How does a small protein grip a surface made mostly of loops, where aromatic rings lie among polar and charged groups? It has to cover the rings while leaving partners for the polar atoms it shuts away from water. That is the problem posed by this site on a Lar family restriction alleviation protein from Eubacteriales.

Target sequence: MTKLKTCPFCGRTAHLYHTTDNHHAPFIQCDGAIQFNGTPSCYAQTRPWTYKTDEECIEAWNRRVEVKE

Starting binder, a 92-residue miniprotein: SGPYTEYIDAYLDSYREAIREVIRFLREEKGYTVLSVRQVGEEPPAMFVLELEDKNGRRLYVLVNIYPDDDDVDDKGRPKFKFLIVLPPEDQ

The predicted pose of the binder on its target:
Amino acid sequence: MTKLKTCPFCGRTAHLYHTTDNHHAPFIQCDGAIQFNGTPSCYAQTRPWTYKTDEECIEAWNRRVEVKE
Amino acid sequence: SGPYTEYIDAYLDSYREAIREVIRFLREEKGYTVLSVRQVGEEPPAMFVLELEDKNGRRLYVLVNIYPDDDDVDDKGRPKFKFLIVLPPEDQ
């Protein structure tokens, strides 16, 4: 099982979820979207109902653009 | 025991009614107080950050995704709005 990279925007961990409708579609959301003691600081997520398998979703979350100078 | 996904759908006339329905769900079915609502995304999904207070008085923020499905309409022409929320585990 491929490991989730940290969020590319804030560096927090993230979790894989599934929609609870009849599609059970995977999506990943940055842990910064739920905050107990401050303002929310990150809304990064894969788009729900876009990927059919967990692996496809994980690969999309982990994709990082390489920037050269 | 970890964060979990809630999904609600309803046939509604507008985003205004959709956010009102999410607030009702959180208040009436989950026992939260909703302190504020702020839109943080305008493209589908429309994304809102809600400031909540749980039944133990803890303050928290959650992200609500709202997706209108214009291809799924009721007999009055109202589209199905789909709500997707990740909530923290319920306090034991």

Every structure and outcome here is a computed estimate, and none has been measured. Each mutant is compared with the baseline, the best design up to that point. Substitutions are always in the binder.

## Positions 7 and 84

What is the verdict on Y7E+L84S: a help, a hindrance, or neither? A predicted hindrance. In the baseline, Y7 lies against target T20, D21 and W49, while L84 covers target T19, F27, P48 and W49. The mutant cannot be placed reliably. Both substitutions remove nonpolar surface, and E7 may also repel target D21, but their effects cannot be separated.

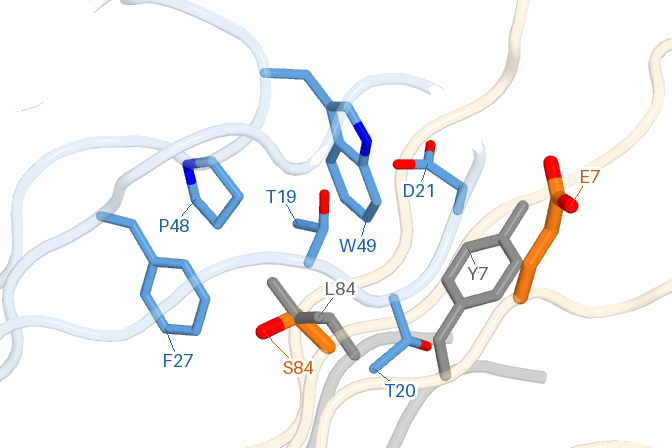
L84S and Y7E near target T19, T20, D21, F27, P48 and W49, with old side chains gray, new ones orange and target residues blue. Each close-up shows one of several predicted models, with close polar atoms joined by dashes; a bond that most other predictions lack is treated as absent in the text.

## Positions 7, 36 and 87

Would Y7P+S36G+L87P tighten or loosen the grip? Loosen it greatly, by prediction, leaving the binding arrangement uncertain. Y7 gives up its ring, whereas S36 has no lasting target contact to lose and L87 only grazes target I34. All three sit in strands, which proline and glycine tend to destabilize, so the binder's own sheet may suffer.

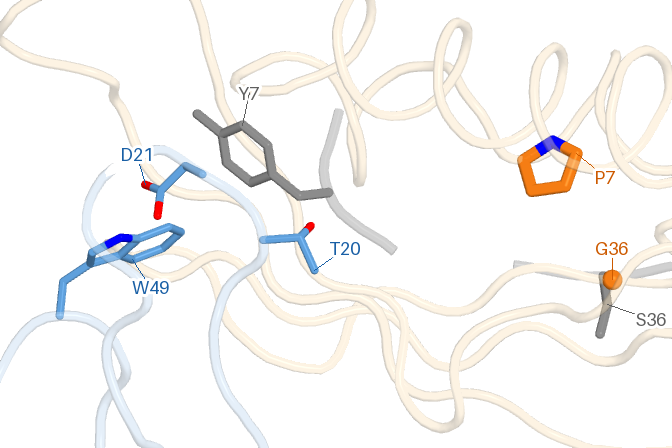
Y7P and S36G, overlaid on the baseline pose, with target T20, D21 and W49.

## Positions 61 and 63

Does Y61T+L63V help or hurt? It helps in the model, and becomes the baseline. In strand 4, T61 keeps the backbone hydrogen bond with target Q35 but sheds the tyrosine's contacts with target G38, T39 and P40. V63 still meets target Y43, though no longer A33. Elsewhere, binder E43 gains a salt bridge with target R47, and binder P45 reaches target W49. Threonine and valine both favor strands, so they may steady the edge that pairs with the target.

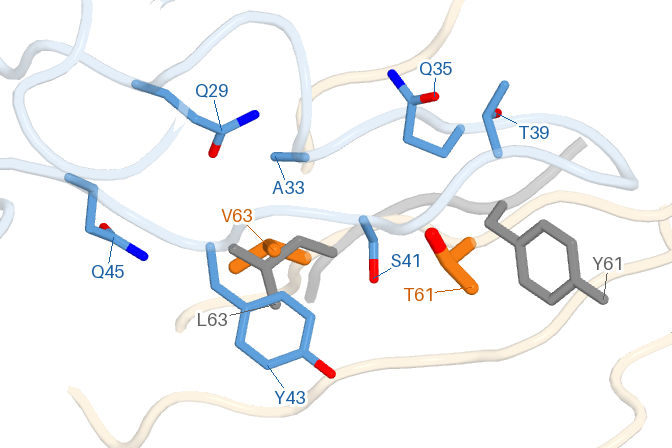
Y61T and L63V with target residues including A33, Q35, T39 and Y43.

## Positions 47 and 54

Is M47S+D54R a help or a hindrance? Neither, really, as computed, so the baseline stays. These strand 3 residues lose their contacts, M47 with target Q45 and D54, faintly, with target F36. The salt bridge from binder E43 also goes, but binder V63 and Y67 gain hydrogen bonds to target A33 and Q45. The gains may offset the losses.

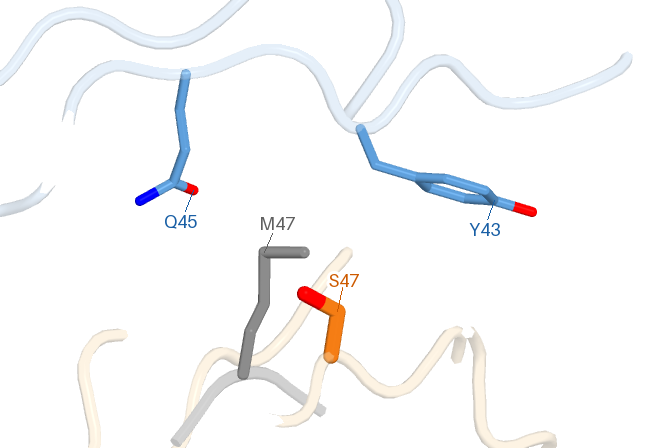
M47S beside target Y43 and Q45.

## Positions 82 and 86

Would K82A+V86L make the hold tighter or looser? Much looser, the model suggests, and it finds no dependable placement. In strand 5, K82 forms a salt bridge with target D21 and lies along W49, while V86 fits among target Y17, F27, Q29 and I34. Alanine cannot supply the charge, and leucine may crowd that niche. Either could be responsible.

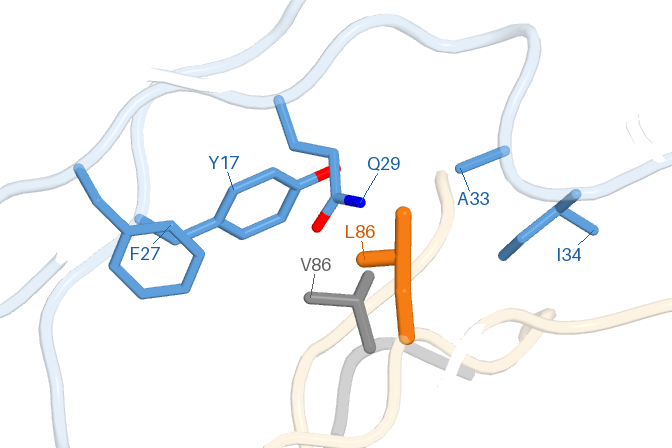
V86L among target Y17, F27, Q29, A33 and I34.

## Positions 43, 61 and 62

Does E43R+T61Y+V62A help or hurt? It is predicted to hurt badly, with no clear docking. Binder E43 pairs with target R47, so arginine there would swap attraction for repulsion. T61Y restores the starting residue, and V62A trims a strand residue that brushes target A33 and I34. The charge reversal is a plausible cause, though it is not tested alone.

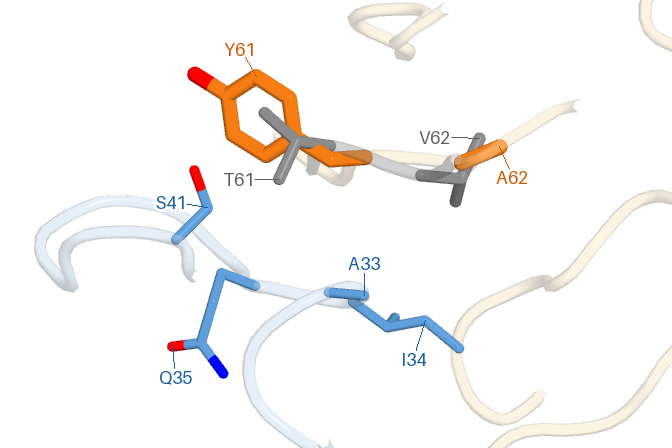
T61Y and V62A, overlaid on the baseline pose, near target A33, I34, Q35 and S41.

## Positions 38 and 84

What is your verdict on R38N+L84K? A large hindrance, by prediction, and the mutant's position on the target is unresolved. R38 in strand 2 hydrogen-bonds to target Y43, a reach that asparagine probably lacks. Lysine at 84 would put a charge against target F27, P48 and W49, where shedding its water is likely to be costly.

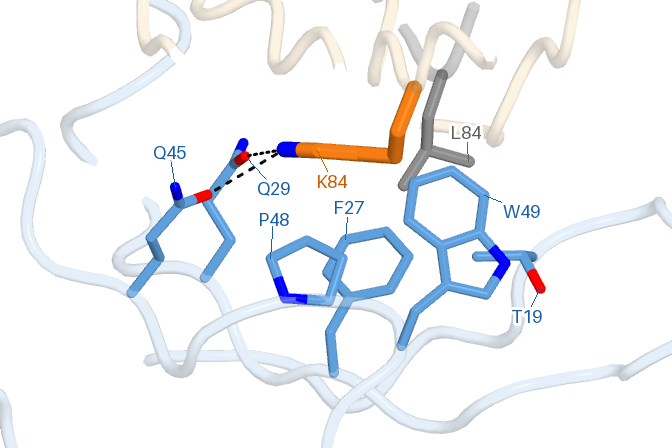
L84K with target residues including T19, F27, P48 and W49.

## Positions 5 and 67

Would T5V+Y67K tighten or loosen the grip? Tighten it, in the model, and both substitutions are carried forward. T5 in strand 1 only skims target Y17, H18 and F27, whereas V5 settles against the rings of Y17 and F27. Replacing a hydroxyl with a methyl plausibly suits this aromatic patch. K67 keeps the tyrosine's contact with target W49, and binder M47 gains one with target Y43.

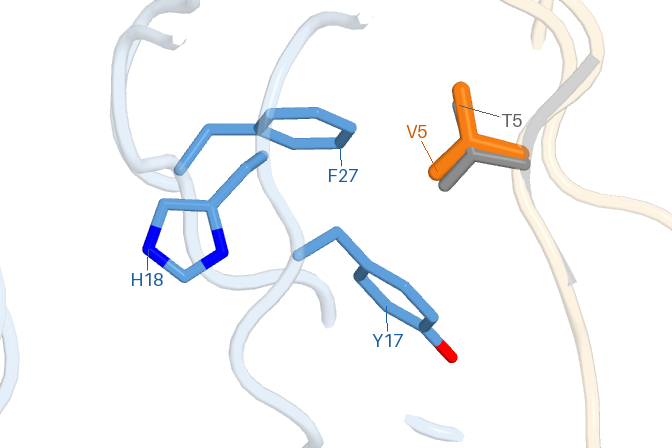
T5V beside target Y17, H18 and F27.

## Positions 2 and 84

Does G2L+L84N help or hurt? It helps, as computed, and is the new baseline. Loop position 2 has no lasting target contact before or after. N84 keeps target F27, P48 and W49 but loses T19, while binder V5 picks up target H18. These contacts do not explain the gain, although they suggest that position 84 can accept a neutral polar side chain.

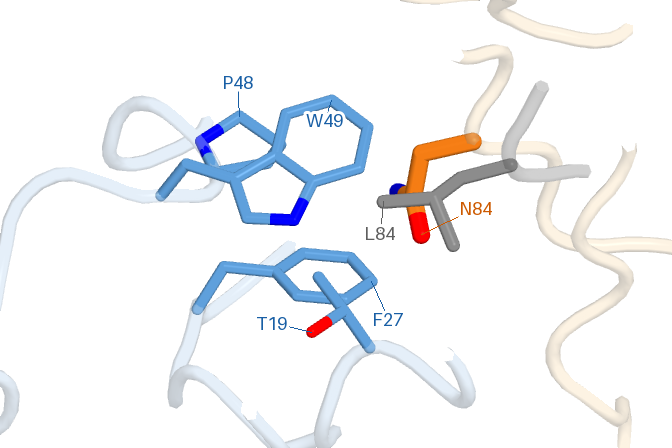
L84N with target T19, F27, P48 and W49.

## Positions 16 and 49

Is R16E+V49A a help, a hindrance, or neither? A major predicted hindrance. Helix position 16 stays clear of the target, and A49 in strand 3 still touches target Y43. However, three other contacts vanish: binder V5 with target H18, binder N84 with target P48, and a hydrogen bond from binder T61 to the backbone of target A33. Alanine may support the interface less well, or the charge reversal may disturb the binder.

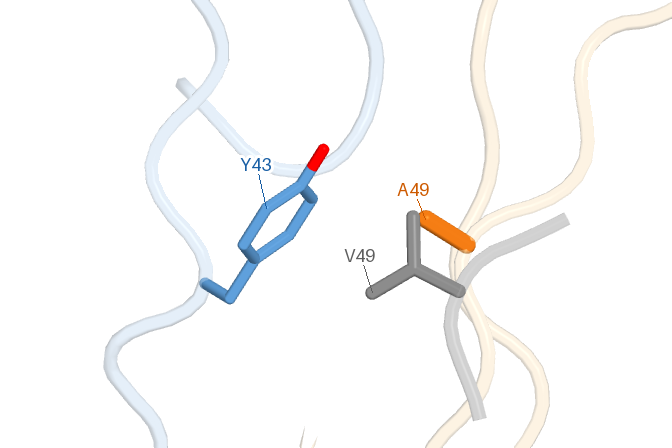
V49A beside target Y43.

## Positions 83 and 88

Would F83L+P88D strengthen or weaken the hold? Weaken it sharply, by prediction, with no trustworthy pose remaining. F83 has only a glancing contact with target W49, but P88, in the loop after strand 5, rests on target I34 and F36. Aspartate is a poor chemical match for that nonpolar pair, making it the likelier culprit.

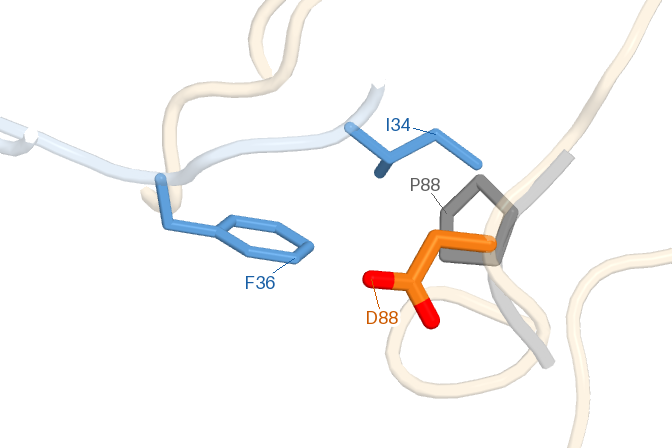
P88D, overlaid on the baseline pose, near target I34 and F36.

## Positions 28, 41 and 49

Does E28D+G41M+V49A help or hurt? It hurts a great deal in the model. Positions 28 and 41 have no steady hold on the target in either form, and A49 again touches target Y43. Despite some new contacts, binder V5 loses target H18, binder Y7 loses target W49, and binder T61 loses its bond to target A33. Two large setbacks now share V49A, which points toward valine's bulk mattering without proving it.

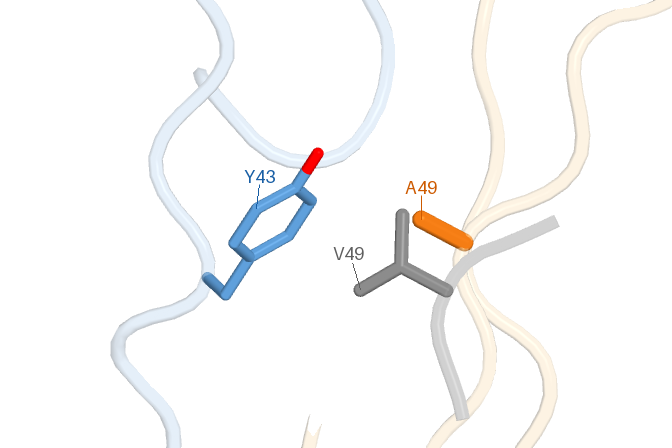
V49A next to target Y43.

## Positions 22, 83 and 84

What is the verdict on V22L+F83M+N84L? A predicted help, and all three enter the baseline. Restored L84 regains target T19 while keeping F27, P48 and W49. Neither L22, in the helix, nor M83 holds the target, so they may act through the binder's fold. Binder V62 and V63 gain contacts with target I34 and A33, although the V5 contact with target H18 and the T61 bond to target A33 disappear. Since the earlier move to asparagine also came with a gain, leucine cannot take sole credit.

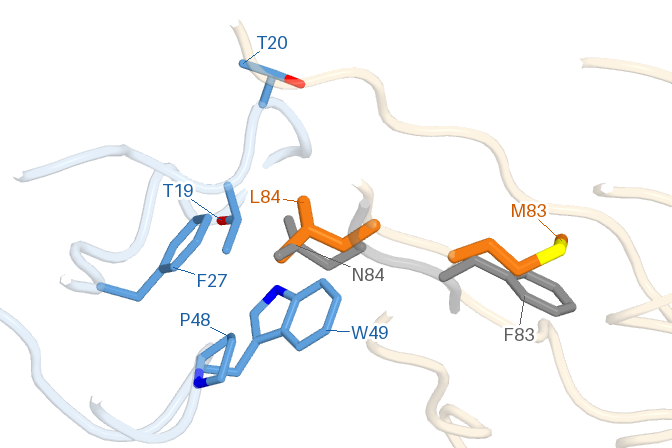
N84L and F83M with target T19, T20, F27, P48 and W49.

## Positions 3 and 58

Would P3Y+R58L tighten or loosen the grip? Loosen it, the model predicts. Loop residue P3 touches target Y17 and I34, but the larger tyrosine keeps only I34. In strand 4, L58 meets target F36 just as arginine does. The lost Y17 contact may matter, as may arginine's ability to lay its charge against a ring.

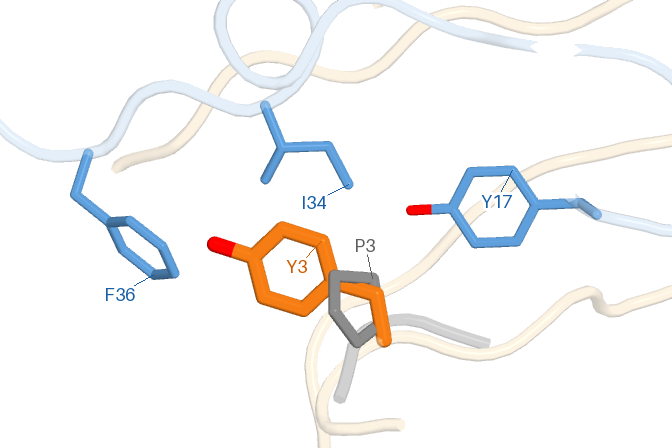
P3Y near target Y17, I34 and F36.

## Positions 38 and 45

Does R38H+P45A help or hurt? It hurts, as computed. H38 loses the hydrogen bond to target Y43. Loop residue P45 spans target R47, P48 and W49, whereas A45 keeps only R47, adding a backbone hydrogen bond to it. That bond apparently does not make up for the combined losses.

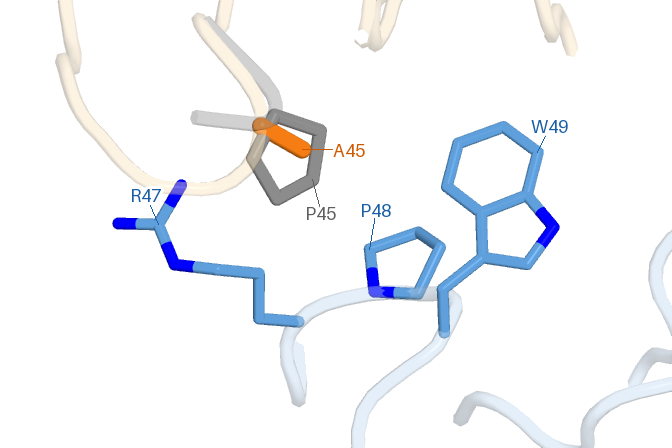
P45A beside target R47, P48 and W49.

## Positions 45, 63 and 67

Is P45Y+V63S+K67I a help or a hindrance? A hindrance, by prediction. Y45 also retains only target R47. S63 keeps target Y43 but trades its A33 contact for a hydrogen bond to Q29, while I67 still meets target W49. Binder R38 and K82 lose their bonds to target Y43 and D21. With both a smaller and a larger residue at 45 giving up contacts, proline's shape seems to suit this spot.

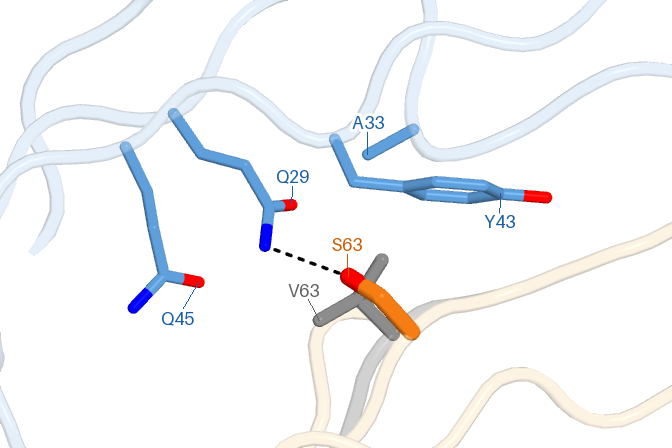
V63S among target Q29, A33, Y43 and Q45.

## Positions 5 and 47

Would V5F+M47S make the hold tighter or looser? Far looser in the model, which cannot settle on a placement. V5 fits against target Y17, T20 and F27, and M47 touches target Q45. M47S was tolerated earlier, albeit with a different partner and baseline, so suspicion falls on phenylalanine being too bulky.

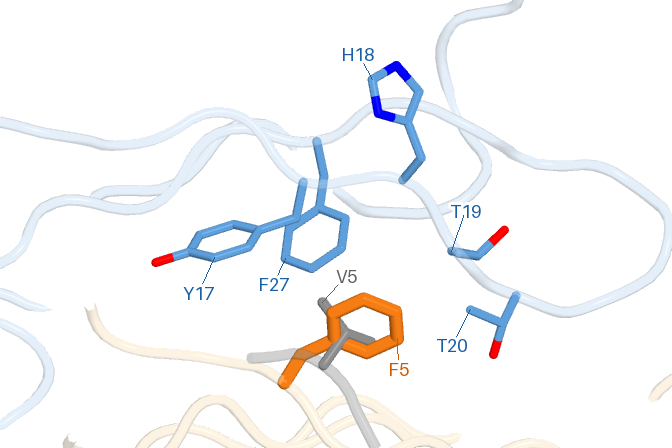
V5F among target Y17, H18, T19, T20 and F27.

## Positions 38 and 87

Does R38Q+L87F help or hurt? It is predicted to hurt severely. Q38 loses the bond to target Y43, and F87 loses leucine's light touch on target I34. The binder shifts, breaking the backbone pairing of its R59 with target N37 and the contacts of its P45 and V62 with target R47 and I34. Every replacement of R38 has accompanied a setback, though always alongside another substitution.

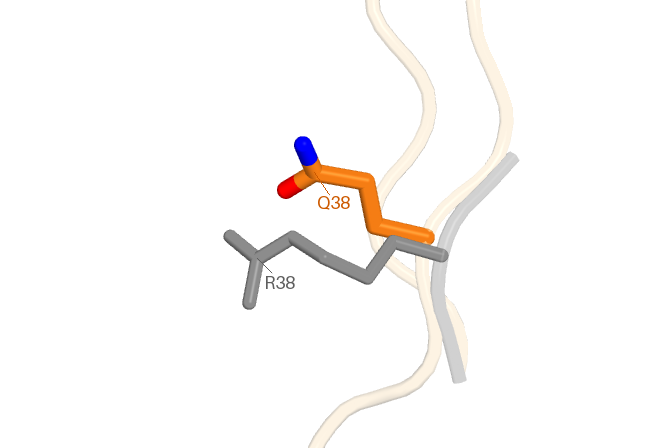
R38Q, with the old binder overlaid on the new pose and no target residue near enough to draw.

## What this target wants

The best design is the V22L+F83M+N84L mutant, which is predicted to bind far better than the start. Altogether it carries G2L+T5V+V22L+Y61T+L63V+Y67K+F83M.

Final sequence: SLPYVEYIDAYLDSYREAIRELIRFLREEKGYTVLSVRQVGEEPPAMFVLELEDKNGRRLTVVVNIKPDDDDVDDKGRPKFKMLIVLPPEDQ

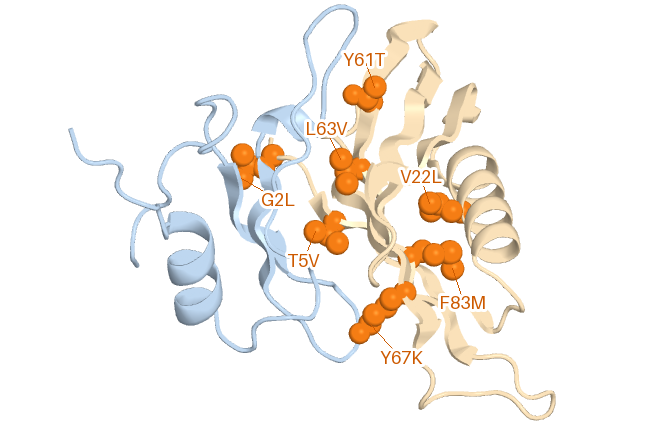
The final complex, with the target pale blue, the binder pale orange and side chains that differ from the start as orange spheres.

The predictions favor a binder strand that pairs with the target's backbone, through binder R59 and T61 to target N37 and Q35, followed by strand-forming valines at 62 and 63. They favor compact nonpolar residues, binder P3, V5 and V86, over target Y17, F27 and I34. Binder L84 bridges target F27 and W49, although asparagine is tolerated there. Binder Y7, P45 and K67 also surround target W49, binder V49 supports target Y43, and binder R58, L60 and P88 cover target F36.

Among the polar contacts, the predictions favor long, positive side chains at binder positions 38 and 82, reaching target Y43 and D21. They also favor keeping binder E43 near target R47 and binder N65 bonded to target Q45.

They disfavor bulkier residues at binder positions 3, 5 and 86, alanine at 49, loss of the ring at 7 or the proline at 45, a charge at 84 or 88, and proline or glycine introduced into the strands. Because every mutant combines substitutions, each of these preferences remains an inference.